The binder covers a largely helical surface of glycolipid transfer protein 1 (GLTP1) from Arabidopsis thaliana. This surface combines an exposed stretch of charged and polar side chains, a more hydrophobic patch and several neighboring loops. The binder is an antibody Fv with a heavy and a light chain, and residues are numbered sequentially along each chain.

Target: MEGTVFTPCLEGMKHVKSDQGEMLTKPFLELCKTILPVIDKFGAAMTLVKSDIGGNITRLEKNYLSDPDKFKYLYTFVQVEIESKIAKGSSSCTNGLLWLTRAMDFLVELFRNLVAHQDWSMPQACADSYQKTLKKWHGWLASSTFSMALKLAPDRKKFMDVISGSGNIQADMERFCAEFGPFLHDNHKFLASVGMDDMKAS

Starting design: VH: QVQLVQSGAEVKKPGASVKVSCKASGYTFTDYDINWVRQATGQGLEWMGWMNPNQGNTGYAQKFQGRVTMTRNTSISTAYMELSSLRSEDTAVYYCAREGYSFGSWSQYGMDVWGQGTTVTVSS VL: QSVLTQPPSVSAAPGQKVTISCSGSSSNIPDRYVYWYQQLPGTAPKLLIYSNNQRPSGIPDRFSGSKSGTSATLGITGLQTGDEADYYCGTSDTRLSNGYVFGGGTKLTVL

The predicted pose of the binder on its target:
Amino acid sequence: MEGTVFTPCLEGMKHVKSDQGEMLTKPFLELCKTILPVIDKFGAAMTLVKSDIGGNITRLEKNYLSDPDKFKYLYTFVQVEIESKIAKGSSSCTNGLLWLTRAMDFLVELFRNLVAHQDWSMPQACADSYQKTLKKWHGWLASSTFSMALKLAPDRKKFMDVISGSGNIQADMERFCAEFGPFLHDNHKFLASVGMDDMKAS
Amino acid sequence: QVQLVQSGAEVKKPGASVKVSCKASGYTFTDYDINWVRQATGQGLEWMGWMNPNQGNTGYAQKFQGRVTMTRNTSISTAYMELSSLRSEDTAVYYCAREGYSFGSWSQYGMDVWGQGTTVTVSS
Amino acid sequence: QSVLTQPPSVSAAPGQKVTISCSGSSSNIPDRYVYWYQQLPGTAPKLLIYSNNQRPSGIPDRFSGSKSGTSATLGITGLQTGDEADYYCGTSDTRLSNGYVFGGGTKLTVL
Repeated sequence: MEGTVFTPCLEGMKHVKSDQGEMLTKPFLELCKTILPVIDKFGAAMTLVKSDIGGNITRLEKNYLSDPDKFKYLYTFVQVEIESKIAKGSSSCTNGLLWLTRAMDFLVELFRNLVAHQDWSMPQACADSYQKTLKKWHGWLASSTFSMALKLAPDRKKFMDVISGSGNIQADMERFCAEFGPFLHDNHKFLASVGMDDMKAS
Repeated sequence: QVQLVQSGAEVKKPGASVKVSCKASGYTFTDYDINWVRQATGQGLEWMGWMNPNQGNTGYAQKFQGRVTMTRNTSISTAYMELSSLRSEDTAVYYCAREGYSFGSWSQYGMDVWGQGTTVTVSS
Repeated sequence: QSVLTQPPSVSAAPGQKVTISCSGSSSNIPDRYVYWYQQLPGTAPKLLIYSNNQRPSGIPDRFSGSKSGTSATLGITGLQTGDEADYYCGTSDTRLSNGYVFGGGTKLTVL
């Protein structure tokens, strides 16, 4: 197999921003979709993470497809919803973007842990990432559900072998974190600028 | 109490149009998408499309593209589905259903509240 | 032709257990939440299971959901005559005009 499980993600990074540095909806969502096969390699432990990411992609994408010219730029979803005073609503694309970004923060931090801590187990790397990213936004039930799911985490060595293919998994994982992280930071920076980066679990 | 109440039964001739209403009560109408689902006699559920009551934007199943229009009037918390160029195959019960999301709980709701259904009969 | 395939019917005696399968594809079940709806004779559908395995308030714990790969399963234990209904799975699909797709439905008969 040429490359690693990250090869499609790294190719997708090239298309996310316009020439003027604006986040583009369609390329960003397509990039997020390339992460789903990586999550699959965790097996049952990440079923909830995968479903949550998939559901938020669907929410954004169905609204994008209703008017692709209007929603060409990712942050337009948030701007129109703030003007209409529905950004905090249960069907909002603003919440969809926020929680998609937070789930991706968890994955980026997880891969940083695997790169930086060769001696950590998969449960340890996942738990540390969760603590640093999602836990402060979750209630006790969501946290307990995640902790129980970690009991199904794969063996780290086996996981790393599966995702490597013929490529350099260390280099690709580092590059994924270095390139995807700034996009997530940009999302948080924008959401914070409009007061939409601090919403907790409903 | 949360509910969706639909307009009464309709009898139409082929080629006509029908417009079914769906009045929401007991919740903030603009917070939830409205889906339309139909069911022919003895058949399964068929998803027709969704509508966002706040922005008015929609997505339609490919089968109905060009024949269906989903709209709303937010001042009376009412959604509408209009199906044009009716054929006998359009004879069915038409349901509206709301759909909302839960964030940060490892869950997202489906269609959690349904209208009672509106029977549309297209007689040839 | 249904994107989600269900058996047309299942049956079991009162007090027994039954399962209803829902077979999808890579464009739906693996990456999206699965939902189950109960339709009692002559009534509107009712949400029975959401987010793969969660029960709305008022749904007893003898109803359960699970998924694995491209398939999902509804489990019903302690069957009662009042469970006689049509059951539909539903999920999102990544194809054009993203929205719900329903399974073909399964008629449960309690003998």

All structures and outcomes here are computed predictions, and none has been tested by experiment. Each variant is made from the best design so far, the incumbent, and compared with it.

Q: Heavy Asn54, in CDR-H2, rests against target Ile86. What happens with serine in its place?

A: The result is a predicted loss. Serine still meets Ile86, but heavy Phe103 loses its hydrogen bonds to target Ser202, among other shifts. The cost may therefore lie away from the replacement itself.

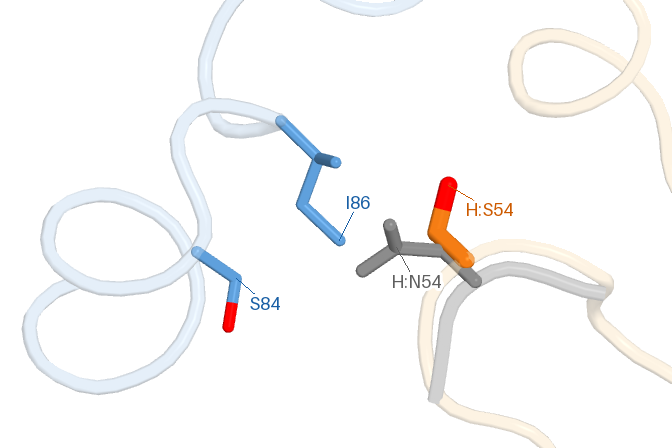
Serine in place of heavy Asn54 near target Ser84 and Ile86, with the old side chain gray, the new one orange and target residues blue. Here and below, any dashes link polar atoms that lie close in one sampled model; the text follows the consensus of the predictions, so the two can differ.

Q: Heavy Trp50 lies against target Lys62, Asn63 and Ser66. How does methionine fare in its place?

A: It brings a large predicted loss, and the complex cannot be modelled reliably. A flexible, narrow side chain probably cannot supply the broad, rigid face that tryptophan presents to this helix.

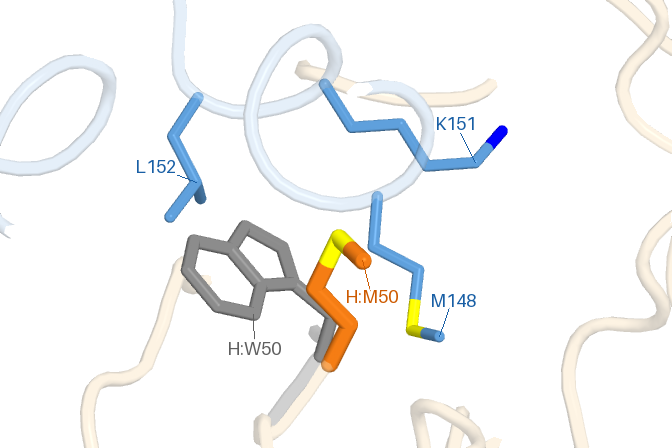
Methionine in place of heavy Trp50, with the old binder overlaid on the new pose and target Met148, Lys151 and Leu152 drawn.

Q: Heavy Asn57 hydrogen-bonds to target Asn63 and Ser66. What follows from glutamine in its place?

A: The predicted loss is large, with no dependable binding arrangement. Glutamine carries the same amide one carbon farther out, which may spoil hydrogen bonds that this particular incumbent relies on.

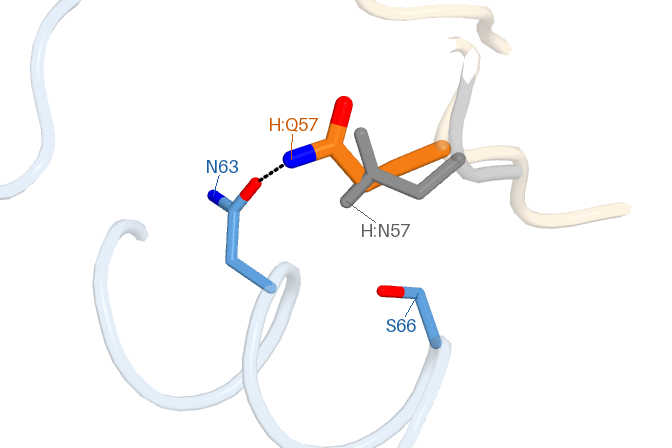
Glutamine in place of heavy Asn57, with target Asn63 and Ser66.

Q: Heavy Gly104, in CDR-H3, grazes target Trp99, His138, Ala142 and Ala201. What does serine do in its place?

A: It causes a large predicted loss and leaves the antibody's position uncertain. There may be no room for a side chain, or the loop may need a backbone shape that favors glycine.

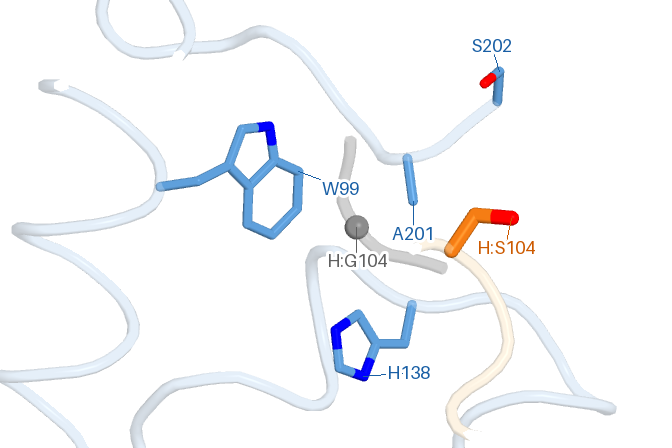
Serine in place of heavy Gly104, with target Trp99, His138, Ala201 and Ser202.

Q: Light Pro30, in CDR-L1, makes only faint contact with target Lys50. What happens with glycine in its place?

A: This is a predicted gain, and the variant becomes the incumbent. The glycine backbone hydrogen-bonds to Lys50, plausibly because removing the proline ring lets the loop adjust. Elsewhere a few contacts lapse, while hydrogen bonds form from heavy Asn54 to target Ser84 and from heavy Gly104 to target His138.

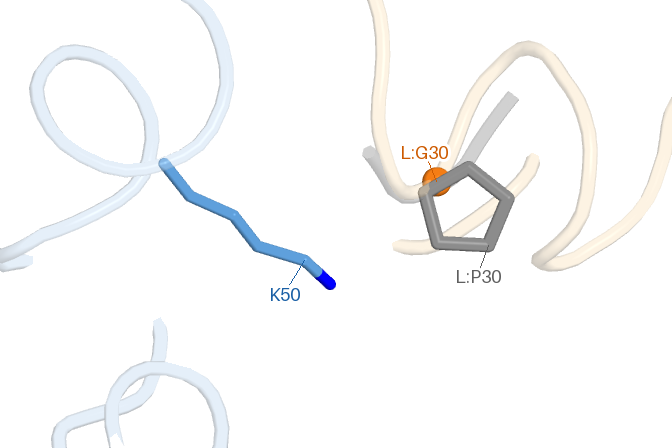
Glycine in place of light Pro30, with target Lys50.

Q: Light Tyr33 sits against target Ser51 and Asp52. How does histidine fare in its place?

A: A large predicted loss follows, without a trustworthy structure to inspect. The smaller, more polar ring probably covers this part of the helix less well.

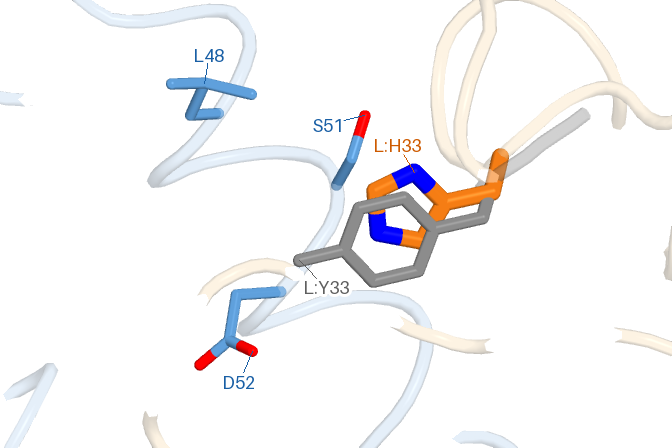
Histidine in place of light Tyr33, with target Leu48, Ser51 and Asp52.

Q: Light Ser92, in CDR-L3, just brushes target Thr58. What comes of phenylalanine in its place?

A: The variant shows a predicted loss. The ring reaches target Thr58 and Lys62, but hydrogen bonds from light Gly30 to target Lys50 and from heavy Phe103 to target Ser202 disappear. This ring's added contact may not repay the disturbance elsewhere.

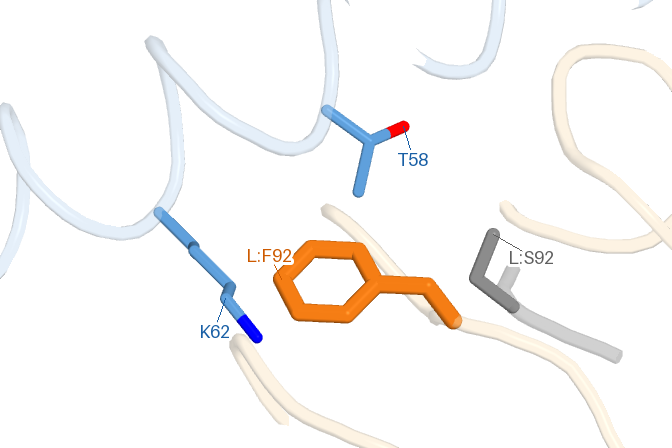
Phenylalanine in place of light Ser92, with target Thr58 and Lys62.

Q: What about alanine in place of the same light Ser92, at the fringe of target Thr58?

A: The prediction is essentially unchanged, so the incumbent keeps serine. Alanine touches Thr58 just as lightly, suggesting that the hydroxyl contributes little.

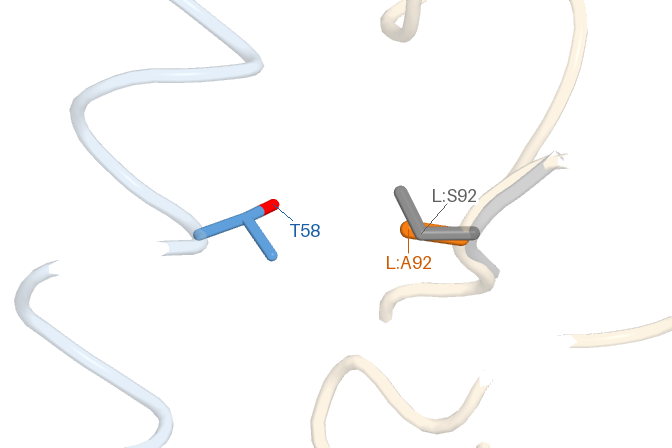
Alanine in place of light Ser92, with target Thr58.

Q: And what about tryptophan in place of light Ser92, beside target Thr58?

A: Tryptophan gives a predicted gain and is carried forward. Like phenylalanine, it contacts target Thr58 and Lys62 and costs heavy Phe103 hydrogen bonding to target Ser202. Here, however, light Gly30 keeps its bond, heavy Ser102 picks up Ser202, and light Tyr33 bonds to target Asp52. The indole may fill the space in a way that better suits the surrounding loops, since an aromatic ring alone is not enough.

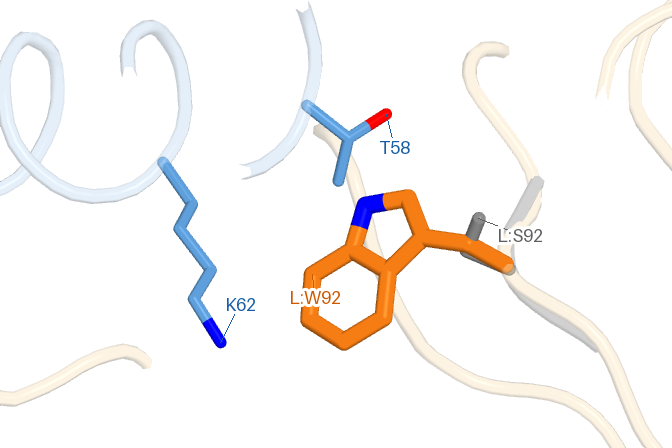
Tryptophan in place of light Ser92, with target Thr58 and Lys62.

Q: Heavy Thr58 skims target Ser66, and light Asn98 hydrogen-bonds to target Glu61. Heavy Trp106 nestles among target Leu48, Val49, Asp52, His138, Ala142, Thr145 and Phe146, bonding to the Ala142 backbone. What happens with leucine in place of all three binder residues?

A: Together they produce a predicted loss. Heavy Leu58 remains peripheral, and light Leu98 contacts target Thr58, Glu61, Lys62 and Leu65. Heavy Leu106 retains only Val49 and Asp52, and its side chain cannot donate a hydrogen bond. Underfilling that pocket is the likeliest cause, though no replacement is tested alone.

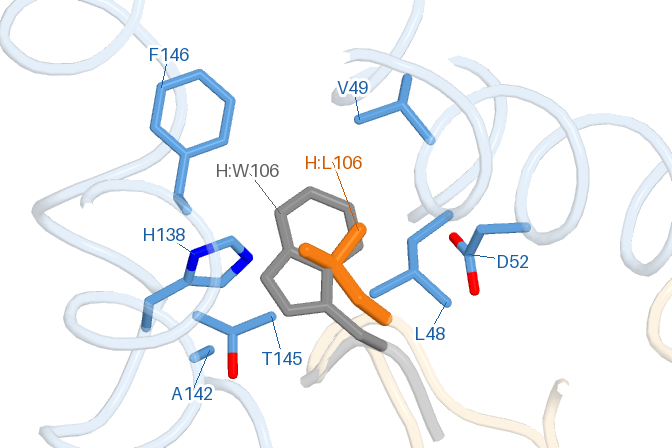
Leucine in place of heavy Trp106, with target Leu48, Val49, Asp52, His138, Ala142, Thr145 and Phe146.

Q: Heavy Ser102 hydrogen-bonds to target Ser202, heavy Gln108 bonds to target Asp52 and Asn56 while touching Gly55, and light Asp31 forms a salt bridge with target Lys50. What follows from asparagine in place of Ser102, serine in place of Gln108 and glutamate in place of Asp31?

A: The combination is a large predicted loss and yields no reliable complex. Each replacement preserves polarity or charge but alters reach, which could misalign these contacts. Their separate effects are unknown.

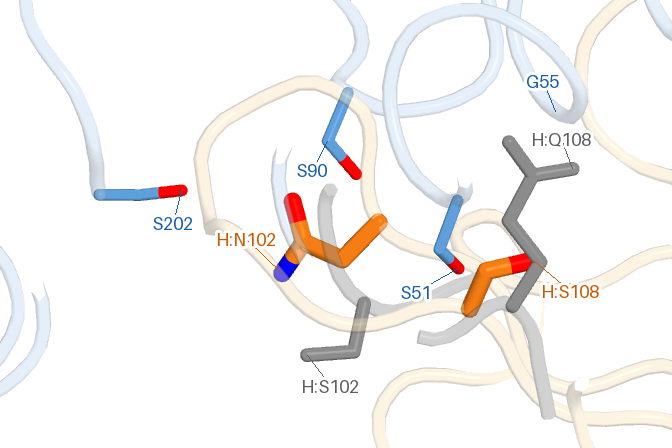
Serine in place of heavy Gln108 and asparagine in place of heavy Ser102, with the old binder overlaid on the new pose and target Ser51, Gly55, Ser90 and Ser202 drawn.

Q: Heavy Ser105 lightly touches target Ala142, Ala201 and Ser202. Light Arg32 hydrogen-bonds to target Gly54 and Thr58, and light Asn98 to target Glu61. What follows from glutamine in place of Ser105, asparagine in place of Arg32 and valine in place of Asn98?

A: There is a slight predicted gain, and all three enter the incumbent. Gln105 lies against Ala201 and bonds to the Ser202 backbone. Asn32 keeps only the Thr58 bond, while Val98 trades a hydrogen bond for packing against target Glu61, Lys62 and Leu65. Longer reach at heavy 105 and nonpolar contact at light 98 may help, but the credit cannot be divided.

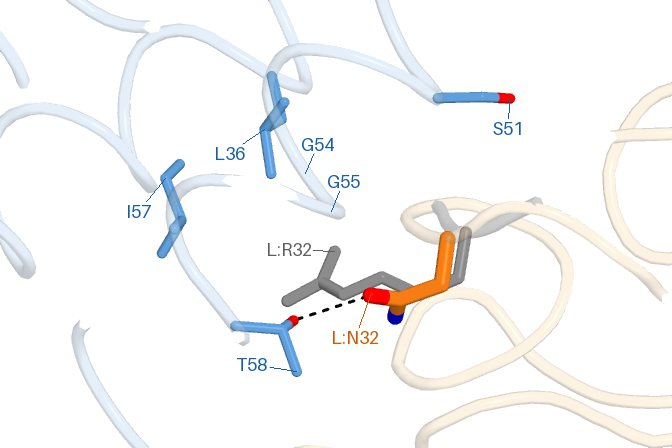
Asparagine in place of light Arg32, with target residues including Gly54, Gly55 and Thr58.

Q: Heavy Trp50 covers target Lys62, Asn63 and Ser66, heavy Asn57 bonds to the latter two, and heavy Gln105 meets target Ala201 and Ser202. What happens with histidine in place of Trp50, tyrosine in place of Asn57 and threonine in place of Gln105?

A: The outcome is a large predicted loss, and the antibody cannot be placed with confidence. Removing Trp50 is a reasonable suspect given the methionine variant, although either other replacement could contribute.

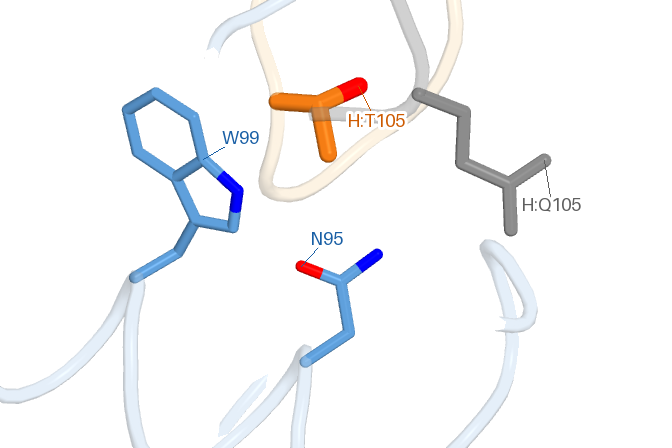
Threonine in place of heavy Gln105, with the old binder overlaid on the new pose and target Asn95 and Trp99 drawn.

Q: Heavy Asn57 still hydrogen-bonds to target Asn63 and Ser66. How does glutamine fare in its place in the present incumbent?

A: The prediction stays about level, and asparagine is retained. Glutamine loses both bonds and only grazes target Asn63, Ser66 and Phe71. Heavy Phe103 sheds some packing, while heavy Asp33 and Tyr101 gain polar contacts with target Arg59, and heavy Gln105 gains one with target Asp52. The same replacement is a large predicted loss in the starting design, so the intervening changes probably make the interface less dependent on this position.

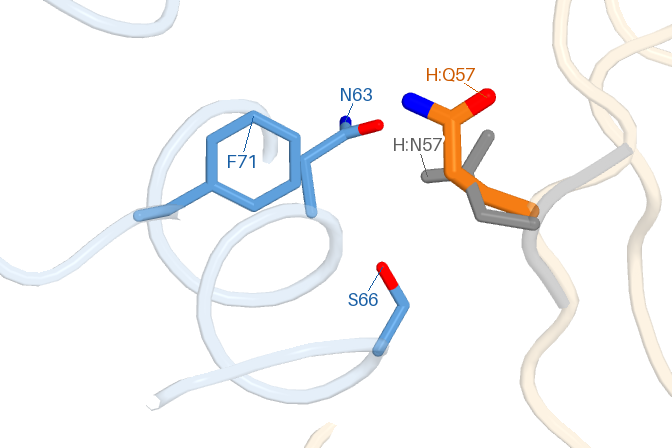
Glutamine in place of heavy Asn57, with target Asn63, Ser66 and Phe71.

The best design overall carries heavy Gln105 and light Gly30, Asn32, Trp92 and Val98. It is a large predicted gain over the start, with a confidently modelled interface.

Final design: VH: QVQLVQSGAEVKKPGASVKVSCKASGYTFTDYDINWVRQATGQGLEWMGWMNPNQGNTGYAQKFQGRVTMTRNTSISTAYMELSSLRSEDTAVYYCAREGYSFGQWSQYGMDVWGQGTTVTVSS VL: QSVLTQPPSVSAAPGQKVTISCSGSSSNIGDNYVYWYQQLPGTAPKLLIYSNNQRPSGIPDRFSGSKSGTSATLGITGLQTGDEADYYCGTWDTRLSVGYVFGGGTKLTVL

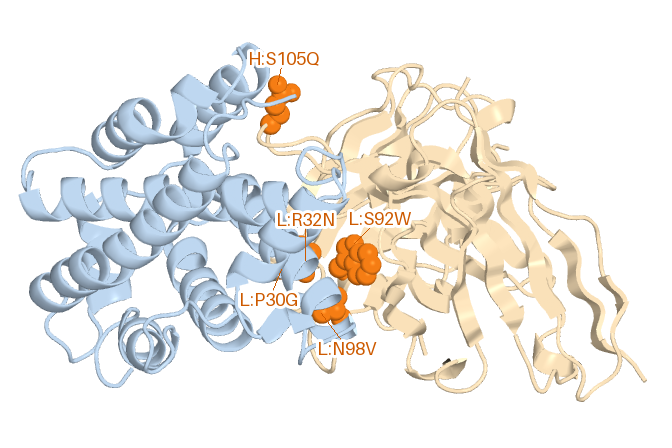
The final complex, with the target pale blue, the binder pale orange and side chains that differ from the start as orange spheres.

Against this surface, the predictions favor large aromatic side chains at several points. Tryptophans at heavy 50 and light 92 both meet target Lys62, and tyrosine at light 33 covers target Ser51 and Asp52. Heavy Trp106 fills the mostly hydrophobic pocket around target Val49 and Phe146, though its importance is inferred from its contacts and one combined variant. Glycine is preferred at light 30 and heavy 104, where the backbone itself bonds to the target.

Around these, the favored design pairs heavy Asp33 and Glu99 with target Lys62, and light Asp31 with target Lys50. It keeps asparagine at heavy 54 and 57, the latter mattering more in some backgrounds than others. Heavy Gln105 with light Asn32 and Val98 is mildly favored as a set. The predictions argue against shrinking the aromatic anchors, adding a side chain at heavy 104, using phenylalanine at light 92, or changing the reach of heavy Ser102, heavy Gln108 and light Asp31 together.